# Interface mutations in a minibinder against PAI 1

The starting design was a 93-residue minibinder modelled against protease synthase and sporulation negative regulatory protein PAI 1.

Target sequence: MITGDIEQVQAVAKESWHATYEGIIPREIQQNFLNGAYSDEMMERRMENSLMLVAEAENTIAGFANFTPVNKQGQTELSAIYLLPQYQGEGIGSALLNTGVKKLENLKEIQLDVEKENIIGTAFYKAKGFKTVDEYDENFGSHILKTVRMELIL

Starting design: SPFKGFELKGFELLEAGPNEVIANAEAVFRRRGKRYRAKAKGARFSFDGDRASAILSDPQLVDLDEDQEYYSESALFYVATRLAQAVQAYLRQ

This is the structural model for those sequences.
């Protein structure tokens, strides 16, 4: 990912969040989170301090993924993976995941959190071999999300 | 307890309203066995009875064990919640 990709990645995040969390997270709460976590300054810090990958299709950024640096225990967190709705089901999510695994040195384990009601996301992770290791309530503003933590041992 | 693992280290009130404040805040905390530092500048903290919430603007989160800036959506959700609770407790003293 390069600086010129920021605007398109921000657009992908917004469109994918709206599609993914419709009926799960209120739109105002989504917008407040996106404004903070996907600001220009935050995008630049994330690019500098983590692995940010983009997937292009037809001269458009179709999706992106964000991995934290590998820690001393060989663990990374897949902190974000989002696709434009029209590019889902085409193997792009798998390609982003596999590219992250290839680029991260000394990687032993991938961890993530996913909303329990995100059926498409949970099915994708299970198909890749992720297993649920915890379940908890996450507060998001005045809204409570049921969240699962999943792990993939490599 | 969750409050013992989350410690407000800095607070600067910028604006105050009936059920909300705008403030700078800093905290250190443990999450999943790791230590973090969070800084929020110009964050909006809202209160409804005992419930507290926050809208963070450009939050900075640092993994203190790896000495690295860290981004995780779930960690930012945790920070928003716990920081709001810590600020509410501080203001009620």
């Amino acid at each position: 990912m390069i600086t010129g990709d920021i605007e398109q990645v921000q657009a992908v995040a917004k469109e994918s969040w709206h599609a993914t969390y419709e009926g799960i997270i209120p739109r105002e709460i989504q917008q407040n989170f996106l404004n903070g976590a996907y600001s220009d300054e935050m995008m630049e810090r994330r690019m500098e301090n983590s692995l940010m990958l983009v997937a292009e299709a037809e001269n458009t950024i179709a999706g992106f993924a964000n991995f934290t640096p590998v820690n001393k225990q060989g663990q990374t967190e897949l902190s974000a993976i989002y696709l434009l709705p029209q590019y889902q089901g085409e193997g792009i999510g798998s390609a982003l995941l596999n590219t992250g695994v290839k680029k991260l040195e000394n990687l032993k384990e991938i961890q993530l959190d996913v909303e329990k009601e995100n059926i498409i996301g949970t099915a994708f992770y299970k198909a890749k071999g992720f297993k649920t290791v915890d379940e908890y309530d996450e507060n998001f503003g005045s809204h409570i999300l049921k969240t699962v933590r999943m792990e993939l041992i490599l | 307890s969750p409050f013992k693992g989350f410690e407000l280290k800095g607070f600067e009130l910028l604006e105050a309203g009936p059920n909300e404040v705008i403030a700078n805040a800093e905290a250190v905390f443990r999450r999943r066995g790791k230590r973090y530092r969070a800084k929020a500048k110009g964050a909006r903290f809202s209160f409804d009875g005992d419930r507290a919430s926050a809208i963070l603007s450009d939050p900075q989160l640092v993994d203190l064990d790896e000495d690295q800036e860290y981004y995780s959506e779930s960690a930012l959700f945790y920070v928003a919640t716990r920081l709001a609770q810590a600020v509410q407790a501080y203001l009620r003293q």

The binder's first helix lay against target W17, F33 and F140, and the preceding loop reached target M42, R46 and E77. Nearby strands met target N32 and R45, while binder R31 and R32 paired with target D113.

All complexes were computed, and the binding outcomes are predictions drawn from them, not measurements. Each round applied mutations to the current lead, the best binder up to that point.

## Round 1: S53N+E73I

Binder S53 grazed target G141, while E73 lay among aromatic rings and hydrogen-bonded to target Y38 and Y82. The model judged the variant less likely to bind, and it was dropped. I73 still touched target W17 and F33 but could not bond to the tyrosines, a plausible cause.

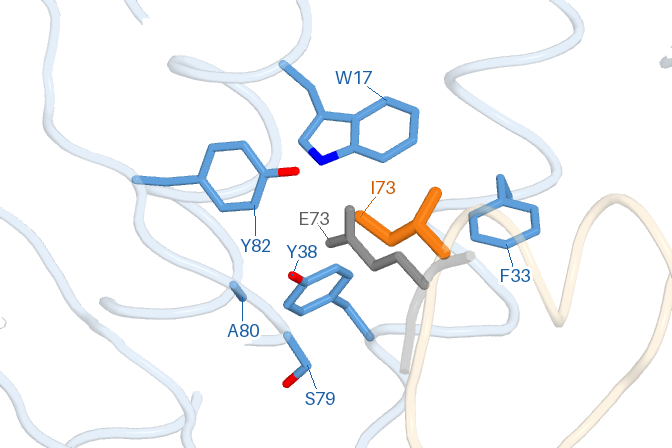
E73I near target F33, Y38 and Y82, with the old side chain gray, the new one orange and target residues blue. The close-ups each come from a single predicted structure, whose polar contacts are dashed; only those that persist from model to model count as bonds in the text.

## Round 2: Q60R+E73L

Binder Q60 only brushed target R45, and E73 held its two tyrosine bonds. Predicted binding became less likely, so the starting design stayed. L73 packed against target W17, F33, E115 and L145 without hydrogen bonds, and R60 brought positive charge near target R45. Either could have hurt.

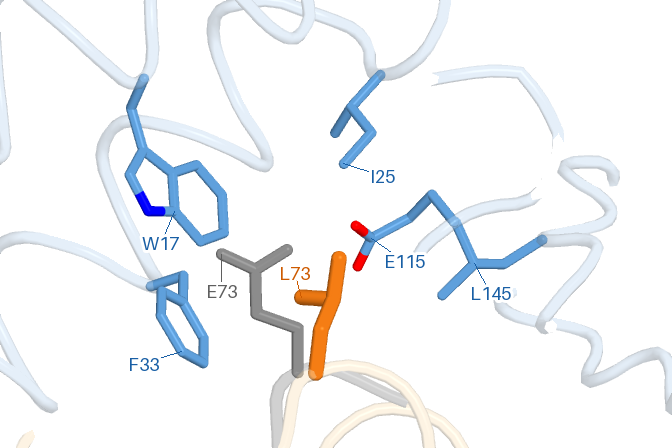
E73L near target W17, F33 and L145, with the old binder superposed on the new pose.

## Round 3: Y70M+L76Q

Binder Y70 rested on target T68 and hydrogen-bonded to target E77; L76 touched target F33. This pair was less likely to bind, by the model, and was set aside. Q76 retained its contact, but M70 found no stable partner, suggesting that the lost tyrosine mattered.

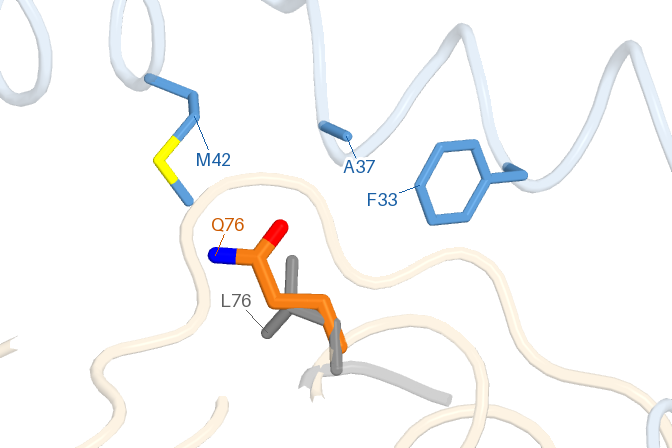
L76Q beside target F33, A37 and M42.

## Round 4: D58G+Y71Q

Binder D58 hydrogen-bonded to target S39, and Y71 lay against target A37, M42, R46 and S79. The modelled likelihood of binding hardly moved, and the current lead stood. G58 and Q71 made backbone hydrogen bonds to target R45 and S79, respectively, perhaps offsetting the lost packing.

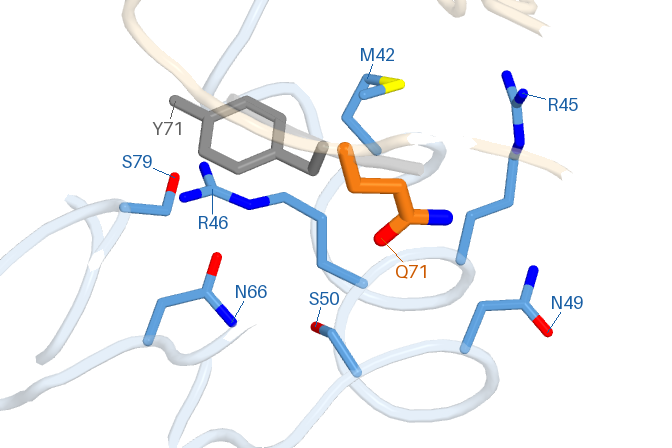
Y71Q among target M42, R46 and S79.

## Round 5: R31D+L76P

Binder R31 formed a salt bridge with target D113, while L76 met target F33 from the first helix. The variant was rated far less likely to bind and was discarded. It could not be placed reliably, leaving its contacts unknown. Aspartate may have repelled target D113, and proline may have disrupted the helix.

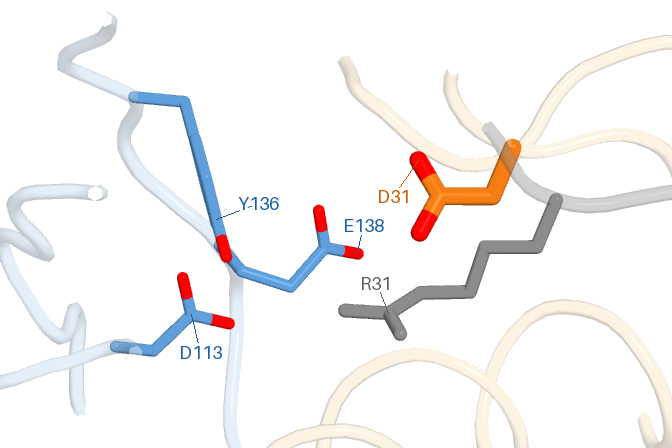
R31D with target D113, Y136 and E138.

## Round 6: R32Y+E73D

Binder R32 paired with target D113 but sat near the positive target R149; E73 bonded to target Y38 and Y82. By the model, the variant was far more likely to bind, and it became the current lead. Y32 hydrogen-bonded to target D113 and lay against R149 without repulsion. D73 formed a salt bridge with target R46 and hydrogen bonds with target Y38 and S79. Better charge matching at either site may explain the gain.

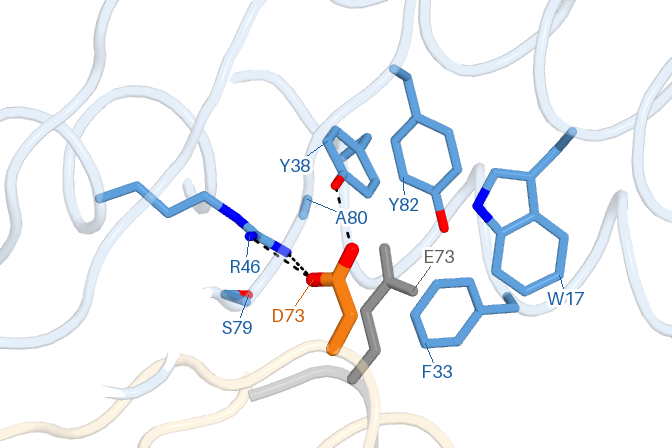
E73D among target Y38, R46, S79 and Y82.

## Round 7: D73E+T81E

Binder D73 engaged target Y38, R46 and S79, while T81 touched target F140. Binding became more likely in the model, and both mutations were carried forward. E73 returned to target Y38 and Y82, and E81 touched target N139 and hydrogen-bonded to the target backbone at G141. That added anchor may have helped, although it was not tested alone.

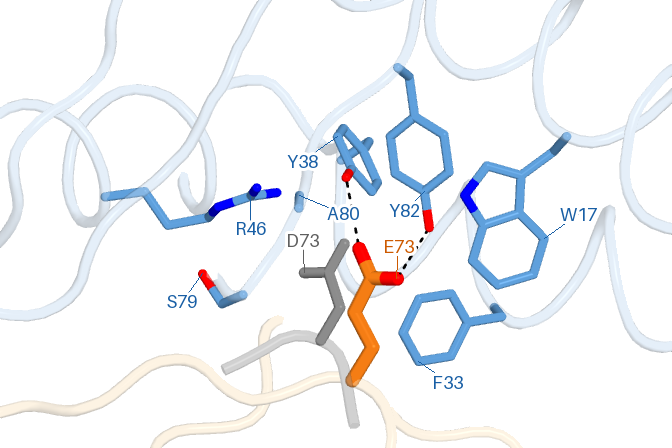
D73E among target Y38, R46, S79 and Y82.

## Round 8: I55Y+Y70T

Binder I55 touched target N32, and Y70 contacted target T68 and E77. The model found this variant less likely to bind than the current lead, which was retained. Y55 additionally reached target N35, but T70 scarcely met T68 and lost the E77 hydrogen bond. As in round 3, the tyrosine's reach seemed important.

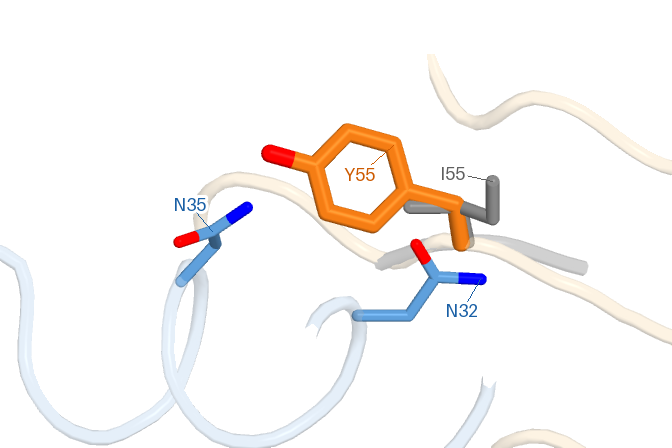
I55Y beside target N32 and N35.

## Round 9: Y32R+P59V

Binder Y32 now contacted target D134 and R149, and P59 rested on target M42. Predicted to be more likely to bind, the variant took over as the current lead. R32 bridged target D113 and E138, while V59 kept the methionine contact. The salt bridges may have outweighed repulsion from target R149, or valine may have suited the strand better than proline.

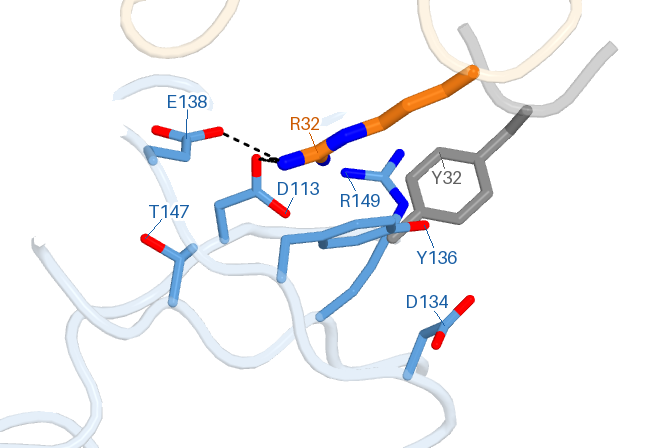
Y32R near target D113, E138 and R149.

## Round 10: I55N+E73L

Binder I55 lay against target N32 and N35, while E73 now bonded to target Y38, R46 and S79. The computed likelihood of binding fell sharply, and neither mutation was kept. The binder shifted, leaving N55 without a stable contact and L73 against target A37 and R46. Losing the carboxylate's polar network probably contributed, consistent with rounds 1 and 2.

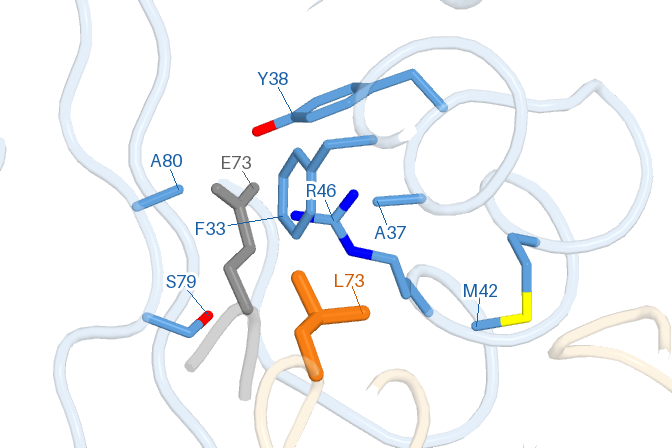
E73L among target A37, Y38, R46 and S79.

## Round 11: E66L+L76R

Binder E66 touched target N71 and hydrogen-bonded to the target backbone at K72; L76 now rested on target M42. This combination was far less likely to bind, by the model, and was rejected. L66 only skimmed the target loop, and R76 approached target R45. Since E66L was tolerated in another pairing, repulsion between the arginines was the likelier cause.

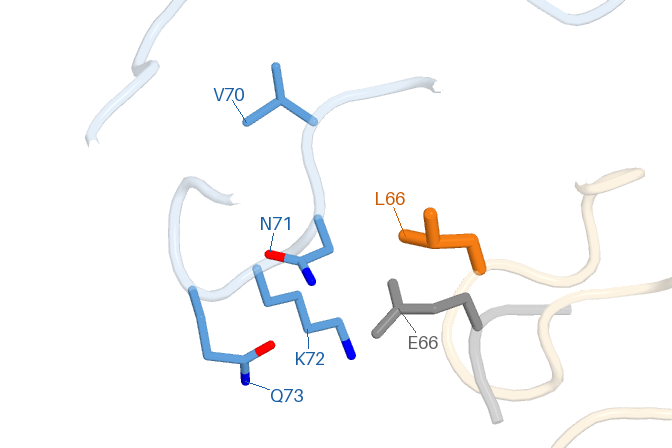
E66L beside target V70, N71 and K72.

## Round 12: R31K+E69R

Binder R31 bridged target D113 and E138, and E69 bonded to target R45 and N49. The model rated the variant about as likely to bind, leaving the current lead in place. K31 paired with target E77 and D113, while R69 merely touched target N49. Lysine apparently preserved the useful charge, and the salt bridge from position 69 was either dispensable or compensated.

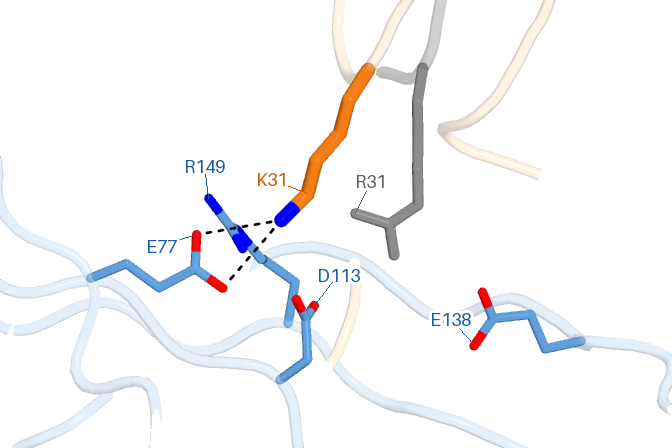
R31K near target E77, D113 and E138.

## Round 13: I55V+F77R

Binder I55 met target N32 and N35, and F77 nestled against target I29, F33 and F140. Predicted binding was about as likely as before, and the pair was not adopted. V55 kept both contacts. R77 lay along target F33, F140 and L145 and paired with target E138, so its long chain and charge may have substituted for the ring.

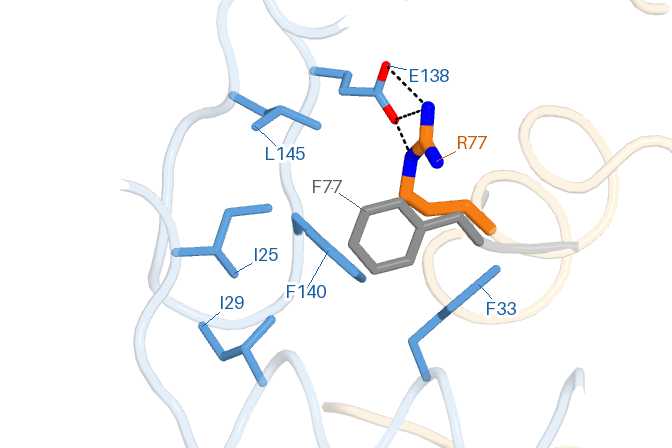
F77R among target F33, E138, F140 and L145.

## Round 14: Y71E+E81W

Binder Y71 covered target M42, R45, R46 and N49, while E81 touched target F140 and bonded to the G141 backbone. The model made binding far less likely, so the current lead remained. E71 gained a salt bridge with target R45 but lost M42 and R46, and W81 touched target N139 and G141 without the hydrogen bond. Both losses may have counted, though round 4 had tolerated glutamine at position 71.

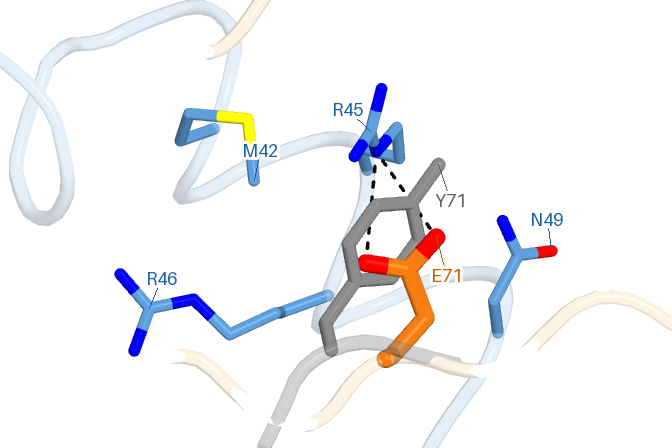
Y71E among target M42, R45, R46 and N49.

## Round 15: R32M+E66L

Binder R32 bridged target D113 and E138, and E66 held target N71 and K72. The modelled chance of binding was essentially unchanged, and the current lead was kept. M32 packed against target Y136 and R149, while L66 retained target N71. Relief of repulsion from R149 may have balanced the lost salt bridges.

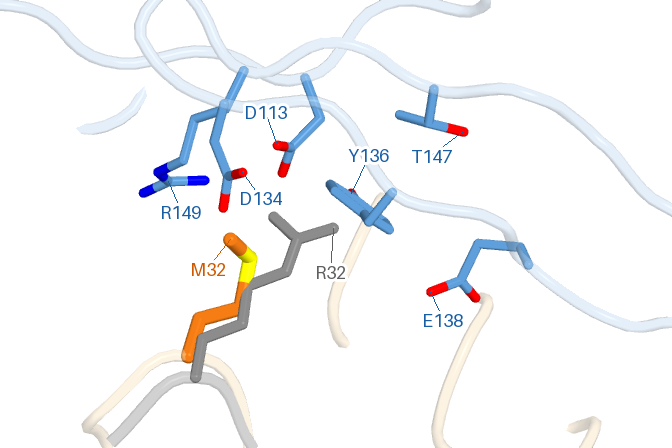
R32M near target D113, Y136 and R149.

## The final design and what the target favors

The best design came from round 9 and was far more likely to bind than the start, by the model.

Final design: SPFKGFELKGFELLEAGPNEVIANAEAVFRRRGKRYRAKAKGARFSFDGDRASAILSDVQLVDLDEDQEYYSESALFYVAERLAQAVQAYLRQ

Because positions 32 and 73 had reverted, it differed from the start only by P59V+T81E, whose separate contributions were not resolved.

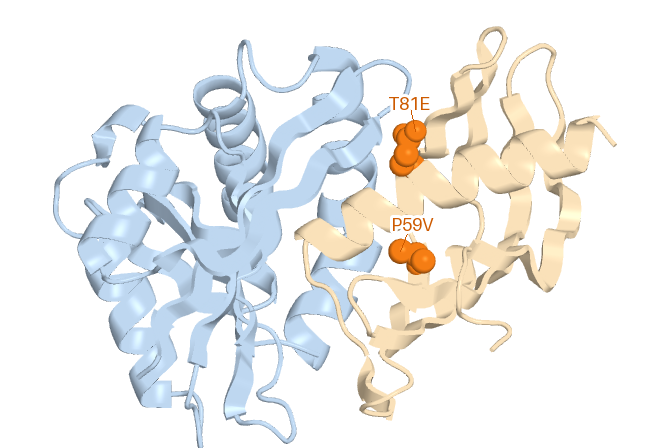
The final complex, with the target pale blue, the binder pale orange and side chains that differ from the start as orange spheres.

The predictions favored an acidic residue at binder position 73, bonding to target Y38 and to R46 or Y82, and tyrosine at 70, reaching target T68 and E77. They also favored valine at 59 against target M42 together with glutamate at 81 beside target G141. A positive residue at 31 suited target D113, and leucine at 76 and tyrosine at 71 supplied packing around target M42. Binder positions 32, 58, 66, 69 and 77 accepted quite different side chains in at least one pairing.

The predictions disfavored variants with aliphatic residues at 73, replacements for Y70, proline or arginine at 76, acids at 31 or 71, or tryptophan at 81. Each of these cautions rests on paired mutations, with the most consistent evidence at positions 73 and 70.